# Editing a minibinder against a bacterial AbiEii/AbiGii family toxin

The surface this binder covers has a hydrophobic patch of phenylalanine and valine, a greasy stretch of helix side chains, and a strand region with arginine and glutamate nearby. It belongs to a bacterial nucleotidyl transferase of the AbiEii/AbiGii toxin family.

Target sequence: MNRILAAAVEVLGVCAASNLRCCVIGGLAVQRWGEPRLTRDVDVTVLCEFGDEERVTDLLLARLGARRDDARAFAVRARVVLARASNGVPVDAALGAVPFEQRAVARATDHPYPGGAVLRTCSAEDLAVMKAFAGRPQDWVDLTGIAMRQGPLLDRVQIRAELAPLLALKETPEDLDRLEAILDEHA

The starting binder, with 67 residues and three helices: MTEREKEKREFALAIMMRAAGIVLDDDDDYSPEDKERIREMFKEALRKGDNITSPEEKQEIADELLG

Here is the predicted structure of the unmutated complex.
């Protein structure tokens, strides 16, 4: 089991032991749904109601190392726990409370990775929504890979329903057309 | 749009940027220029959201704008 997968198993184990609902997102989810690429960290969404940040942060940091001296204060303000697995791999735990995050964790499923790790990851659809909202150059590369690998299996009605209001908030509604053109090419 | 409505939108934008996996420190996939732009956007959104302190109001904003 490589170091990144081992760290992800550890983080999911910490969440389970602490009764925290969570799922893997980011690069490890790309390895599941799209074109695999080198990933150097573990990204997870951990459900955490507004106002509960100190408790959830303390649960996570009791079992994972802090990556910064101010990790606790940063997590309470920005709702990201910057942690490190026991093997040194960086872990970014997004403290999720928004309705999309609640739905994404609810839709998450298990996937076996090479070497025996089983990780609970977000769905391909929710991964696409997150990447299209972020809209960075690598995100569009990842979206093309997801479209190529999943193609007609993607629930595009769900993607549009989740993404359109978010892109309206971001004032980049044209990025929905961009995503749909990619999905059309591989439908 | 009132100043308060702008504050709510900036709060919602910041928390959705975080939800989308935009992480400030360790993402090697982005150019230095893109990282700096994203960090400045995130810092500005957090600053504007400082006036929204109650957990109840934060959830109301999230439900309204991100629901």
């Amino acid at each position: 089991m490589n170091r990144i997968l081992a760290a992800a198993v550890e983080v999911l184990g910490v969440c389970a032991a602490s009764n925290l609902r969570c799922c893997v997102i980011g690069g490890l989810a790309v390895q599941r749904w799209g074109e695999p690429r080198l990933t150097r960290d573990v990204d997870v969404t951990v459900l955490c109601e507004f106002g509960d940040e100190e408790r959830v942060t303390d649960l996570l940091l009791a079992r994972l190392g802090a990556r910064r001296d101010d990790a606790r204060a940063f997590a309470v303000r920005a709702r990201v726990v910057l942690a490190r697995a026991s093997n040194g791999v960086p872990v970014d735990a997004a403290l999720g409370a928004v309705p999309f995050e609640q739905r994404a964790v609810a839709r998450a499923t298990d996937h076996p990775y090479p070497g025996g790790a089983v990780l609970r990851t977000c769905s391909a659809e929710d991964l696409a929504v997150m990447k299209a909202f972020a809209g960075r150059p690598q995100d569009w590369v990842d979206l093309t890979g997801i479209a190529m690998r999943q193609g007609p299996l993607l629930d595009r009605v769900q993607i549009r329903a989740e993404l359109a209001p978010l892109l309206a908030l971001k004032e980049t509604p044209e990025d929905l057309d961009r995503l749909e053109a990619i999905l059309d090419e591989h439908a | 749009m009132t100043e308060r409505e702008k504050e709510k939108r900036e709060f919602a934008l910041a928390i959705m940027m975080r939800a989308a996996g935009i992480v400030l420190d360790d993402d090697d996939d982005y150019s230095p220029e893109d990282k700096e732009r994203i960090r400045e956007m995130f810092k500005e959104a957090l600053r504007k959201g400082d006036n929204i302190t109650s957990p109840e109001e934060k959830q109301e904003i999230a439900d309204e704008l991100l629901g």

Binder helix 1 supplies most of the interface. Its F11 and I15 rest on target F50, its M16 lies against target F100, F133 and L166, and its R9 and R18 form salt bridges with target E171 and E101, respectively. Helix 2 reaches target R77 and A78, while helix 3 also covers target F50 and V98.

Every structure and outcome here is computed, and none is measured. Each step starts from the current lead, the best design so far.

## Step 1: R9->K + F11->M

Predicted binding strength seems far lower than for the starting design. Binder K9 still touches target L169, but lacks arginine's hydrogen bond to that backbone and its salt bridge with target E171. Binder M11 lets go of target F50. Either loss could be responsible, and both edits are dropped.

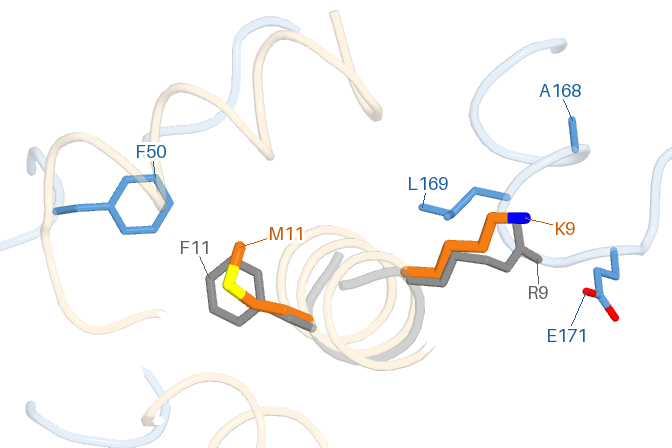
R9->K + F11->M near target F50, L169 and E171, with old side chains gray, new ones orange and target residues blue. In every panel, a dashed line is a polar contact in that particular model; the text follows the consensus of the predictions, so the two can differ.

## Step 2: R18->Y + L66->V

The modelled interface is plausibly much less stable. Binder Y18 touches target A78 and V80, giving up the salt bridge to target E101 and the hydrogen bond to the target L95 backbone. Binder V66 keeps target V98 and trades L169 for L166. Losing arginine's polar contacts looks the likelier cause, though the edits are not separated. Neither stays.

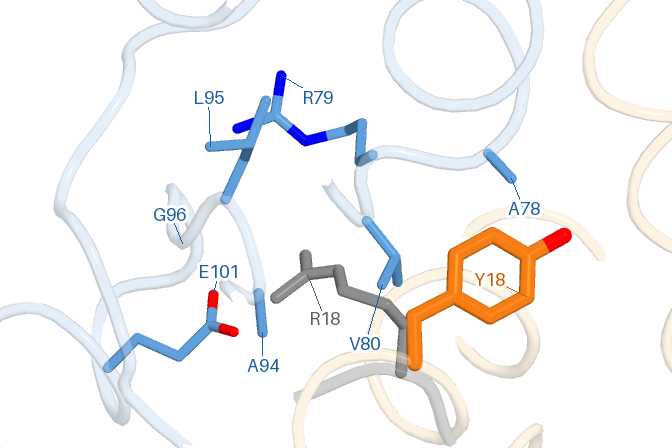
R18->Y among target A78, V80, L95 and E101.

## Step 3: Q59->F + A62->M

In silico, affinity declines sharply relative to the current lead. Binder M62 presses on target F50, which alanine only grazes, but binder F59 nearly loses that ring and binder I15 loses target V98. The added bulk may disturb the fit here. The pair is discarded.

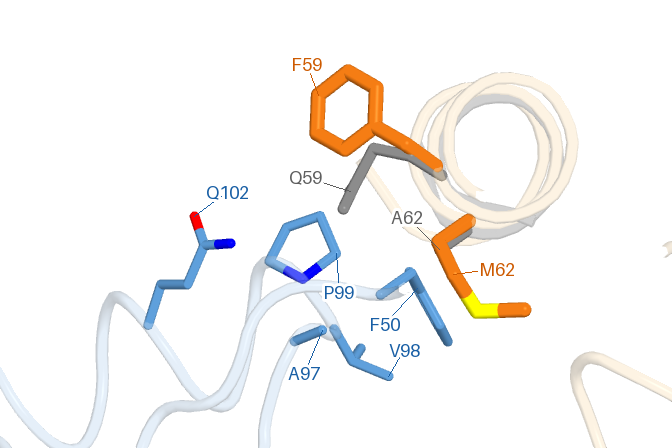
Q59->F + A62->M beside target F50, V98 and P99.

## Step 4: L13->V + L66->W

This binder is expected to bind far less avidly than the current lead. Binder W66 spreads across target V98, P99, F100 and L166 but leaves L169, while the shorter binder V13 moves from target K170 to L169. Valine's poor fit in helices may contribute. The wider tryptophan footprint does not rescue the pair, which is dropped.

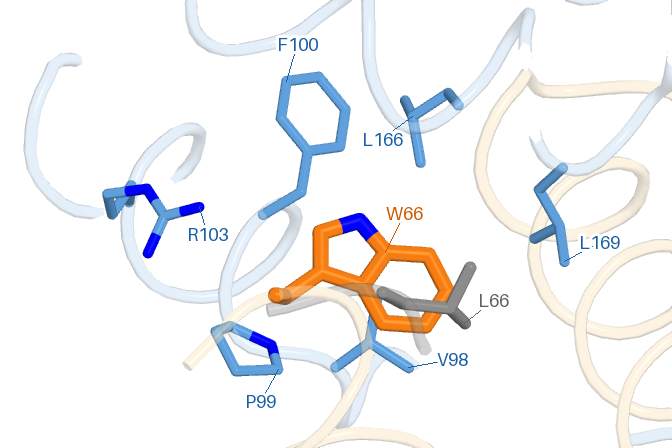
L66->W against target V98, P99, F100 and L166.

## Step 5: Y30->M + D34->G

Computed binding strength seems about level with the current lead, which stays. Binder M30 loses tyrosine's contact with target R136, and binder position 34 has no lasting contact either way. The tyrosine contact therefore appears dispensable at this stage.

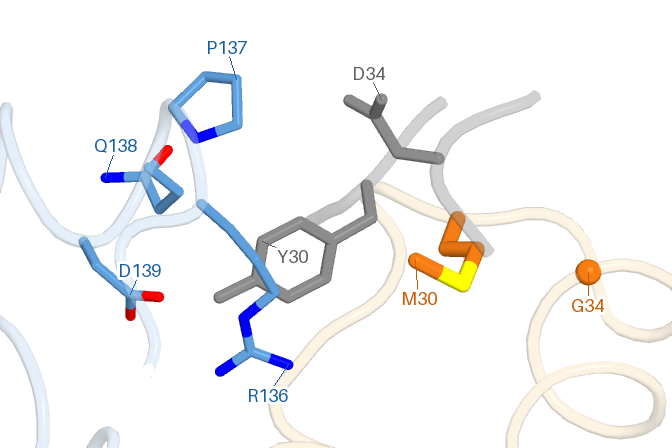
Y30->M + D34->G near target R136, P137, Q138 and D139.

## Step 6: M16->A + L46->V

The predicted interface is plausibly less stable. Binder A16 retains target F133 but no longer reaches F100 or L166, while binder V46 makes firmer contact with target R77. Trimming methionine probably leaves hydrophobic space unfilled, although that edit is not tested alone. Neither is kept.

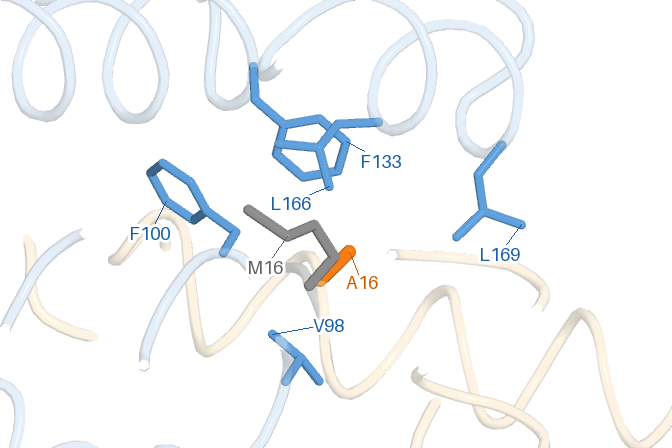
M16->A facing target F100, F133 and L166.

## Step 7: D26->Q + A62->F

Computed affinity falls far below that of the current lead. Binder Q26 meets target D43. Binder F62 settles on target F50 and V98, while binder F11 and I15 lose F50 and V98, respectively. As in step 3, a large residue at 62 may compete with helix 1 for the same patch. Both edits are set aside.

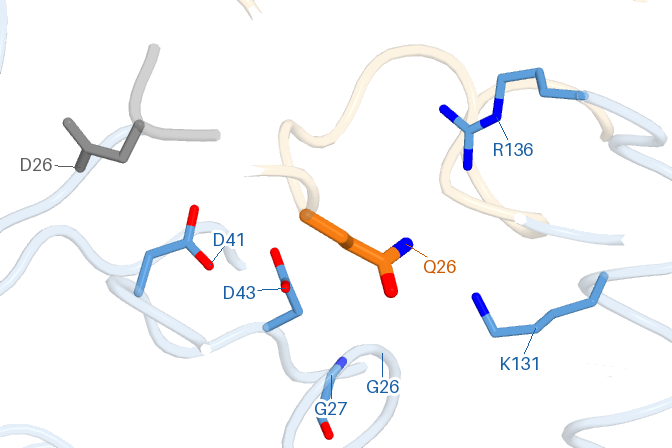
D26->Q near target D41 and D43, with the old binder laid onto the new pose.

## Step 8: I15->M + K35->E

By prediction, this binder should bind more avidly than the current lead. Binder M15 keeps target F50 and V98 and adds R79, perhaps because its unbranched chain reaches farther. Binder E35 meets target R136, where lysine has no stable contact, and a negative charge should suit that arginine. Either edit may help, and both carry forward in the current lead.

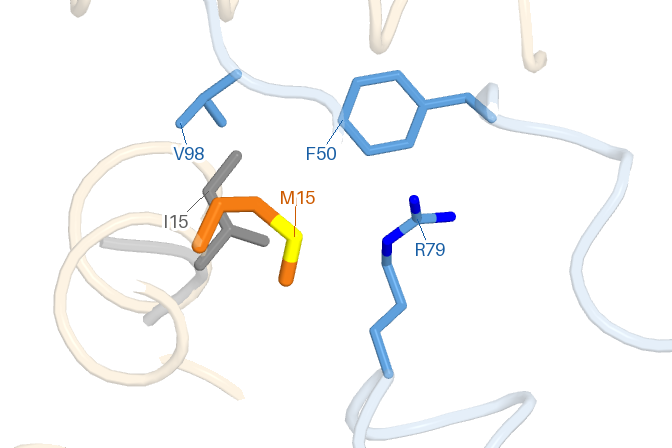
I15->M with target F50, R79 and V98.

## Step 9: M15->H + L46->Q

Modelled binding strength seems far lower than for the current lead. Binder H15 gains a hydrogen bond to target E101 but loses R79, and binder Q46 leaves target A78. The binder also shifts, and its M16 parts from target F100. Polar side chains may be poor substitutes at these packing positions. The edits are dropped.

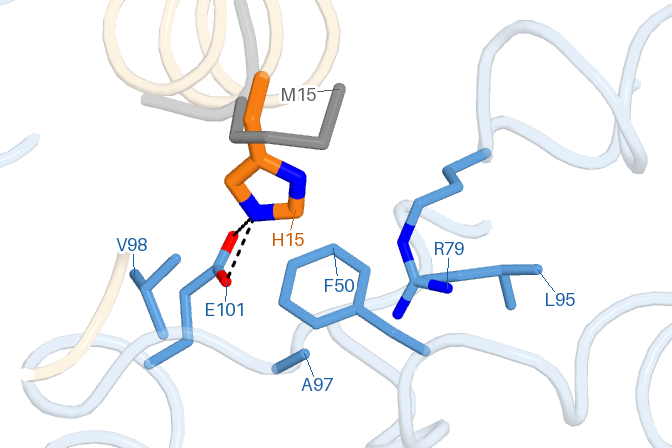
M15->H among target F50, R79, V98 and E101.

## Step 10: D34->E + I38->E

The computed interface is plausibly as stable as before. Binder position 34 still only brushes target P137, and binder E38 touches target R136 as isoleucine does, without forming a salt bridge. Binder D25 loses its pairing with target R67, at no evident net cost. The current lead is unchanged.

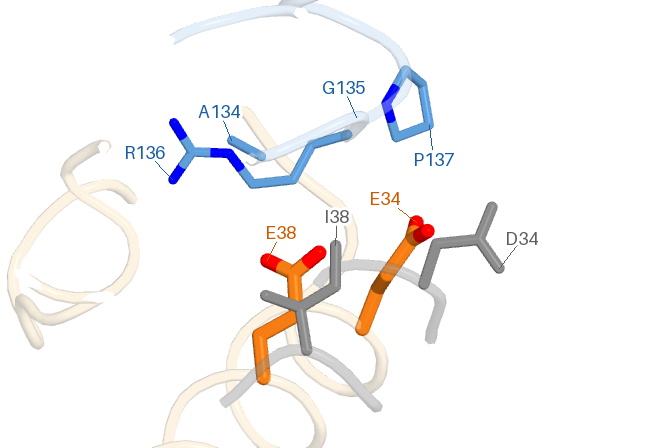
D34->E + I38->E beside target R136 and P137.

## Step 11: L13->G + M17->N

In silico, affinity drops steeply from the current lead. Binder G13 loses target K170, and binder N17 only skims target F133, which methionine rests against. Both edits remove hydrophobic surface and introduce weaker helix formers, so helix 1 itself may suffer. Neither is retained.

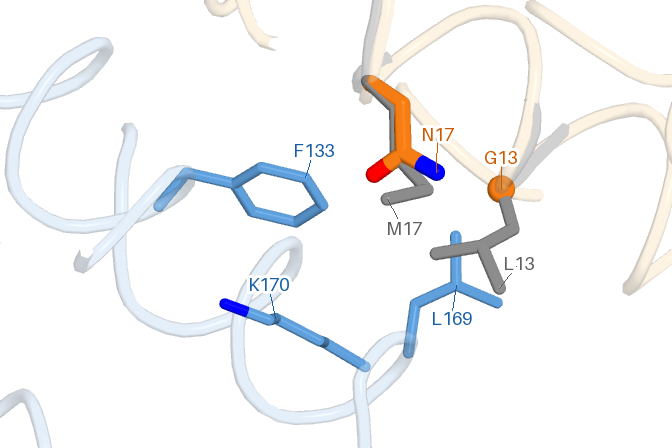
L13->G + M17->N opposite target F133, L169 and K170.

## Step 12: L13->E + D26->W

This variant is predicted to bind less avidly than the current lead. Binder E13 hardly reaches target K170 despite the opposite charge, suggesting that leucine's contact with the lysine's hydrocarbon stem is more useful. Binder W26 also forfeits the salt bridge that aspartate makes with target R68 in the current lead, so the cause is ambiguous. Both are discarded.

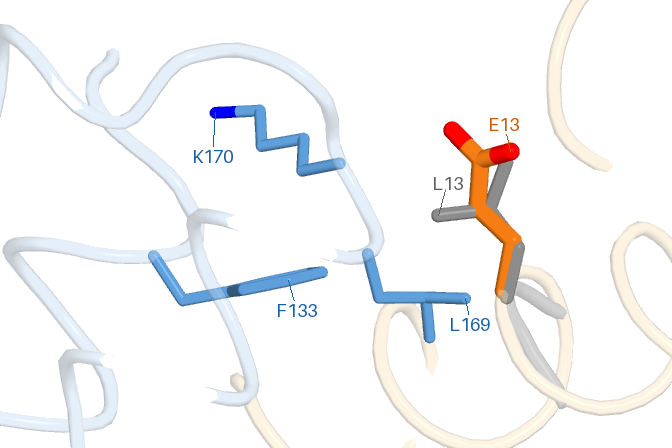
L13->E near target F133, L169 and K170.

## Step 13: L24->P + K43->L

Predicted binding strength seems higher than for the current lead. The edited residues' own contacts do not explain it: binder P24 touches target F74 just as leucine does, and binder position 43 has no persistent contact either way. Elsewhere, binder I38 gains target A134 and binder L46 gains target R77. Proline may stiffen the loop, or leucine may steady helix 2. Both edits join the current lead.

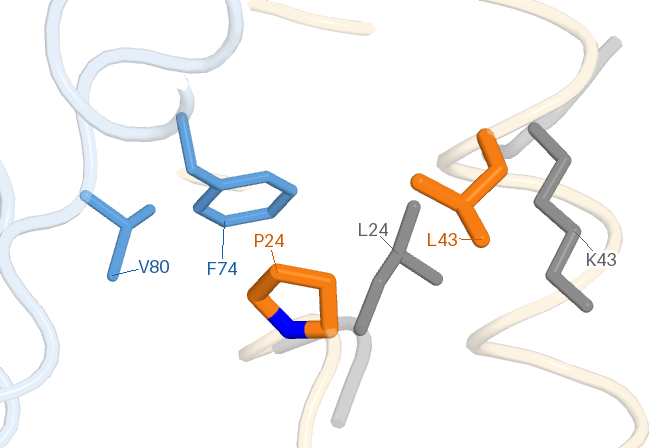
L24->P + K43->L with target F74 and V80.

## Step 14: A12->P + A19->V

The modelled interface is plausibly far less stable, and the variant cannot be placed reliably, so its contacts are unknown. In the current lead, binder A12 grazes target L169 and binder A19 sits against target E101. Proline could break helix 1, and valine could crowd a tight spot. Neither is kept.

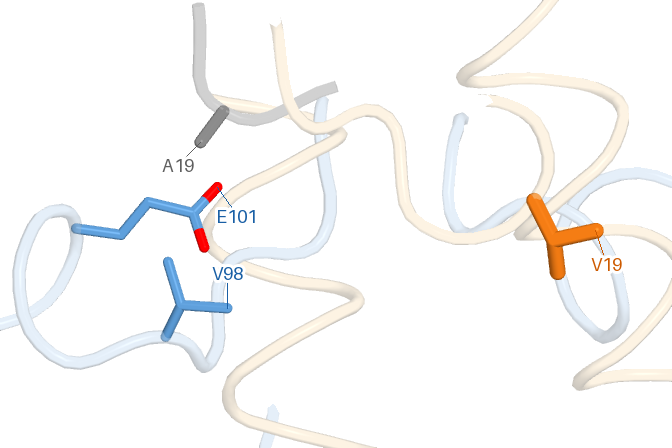
A19->V near target V98 and E101, with the variant laid onto the earlier design's pose.

## Step 15: R18->F + K58->E

This binder is expected to bind much less avidly than the current lead, and no trustworthy binding arrangement emerges. Phenylalanine cannot reproduce binder R18's polar bonds to target E101 and L95, echoing step 2. Replacing binder K58, which lies against target F50, may also hurt. The pair is dropped.

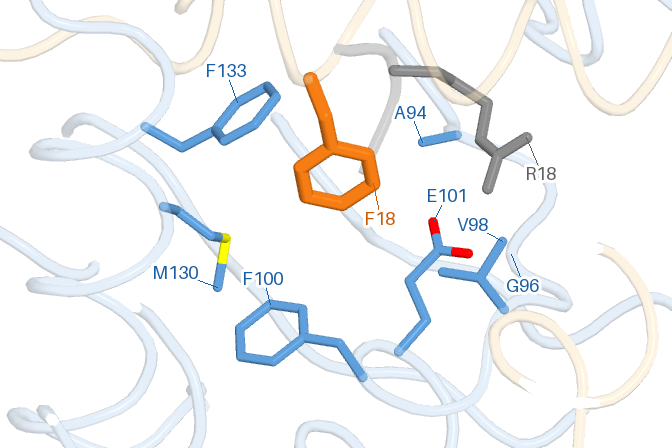
R18->F near target A94, G96 and E101, with the variant laid onto the earlier design's pose.

## The resulting design

The overall best design carries I15->M + L24->P + K35->E + K43->L. Its predicted binding is far better than the start's, and its interface is modelled with confidence.

Final sequence: MTEREKEKREFALAMMMRAAGIVPDDDDDYSPEDEERIREMFLEALRKGDNITSPEEKQEIADELLG

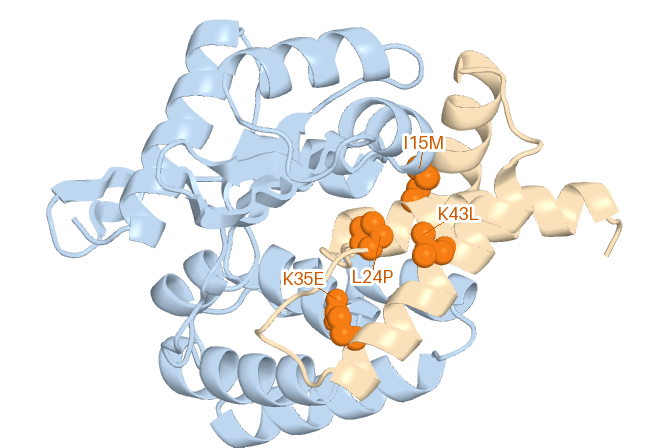
The final complex, with the target pale blue, the binder pale orange and side chains that differ from the start as orange spheres.

## What this target wants

Because the edits come in pairs, preferences at single positions are inferences. The predictions favor an intact binder helix 1 with arginines at 9 and 18, each combining a salt bridge with a hydrogen bond to the target backbone. They also favor sizeable hydrophobic residues along it: binder F11 and M15 on target F50, binder L13 on target K170, and binder M16 against target F100, F133 and L166.

At the edges, the favored design has binder P24 on target F74, and acidic binder residues D25, D28, D29, E35 and D50 paired with target arginines. Binder position 34 appears tolerant. The predictions argue against aromatics at binder position 18, bulk at 62, replacing L66 with valine or tryptophan, and small, polar or helix-breaking replacements on the hydrophobic face of helix 1.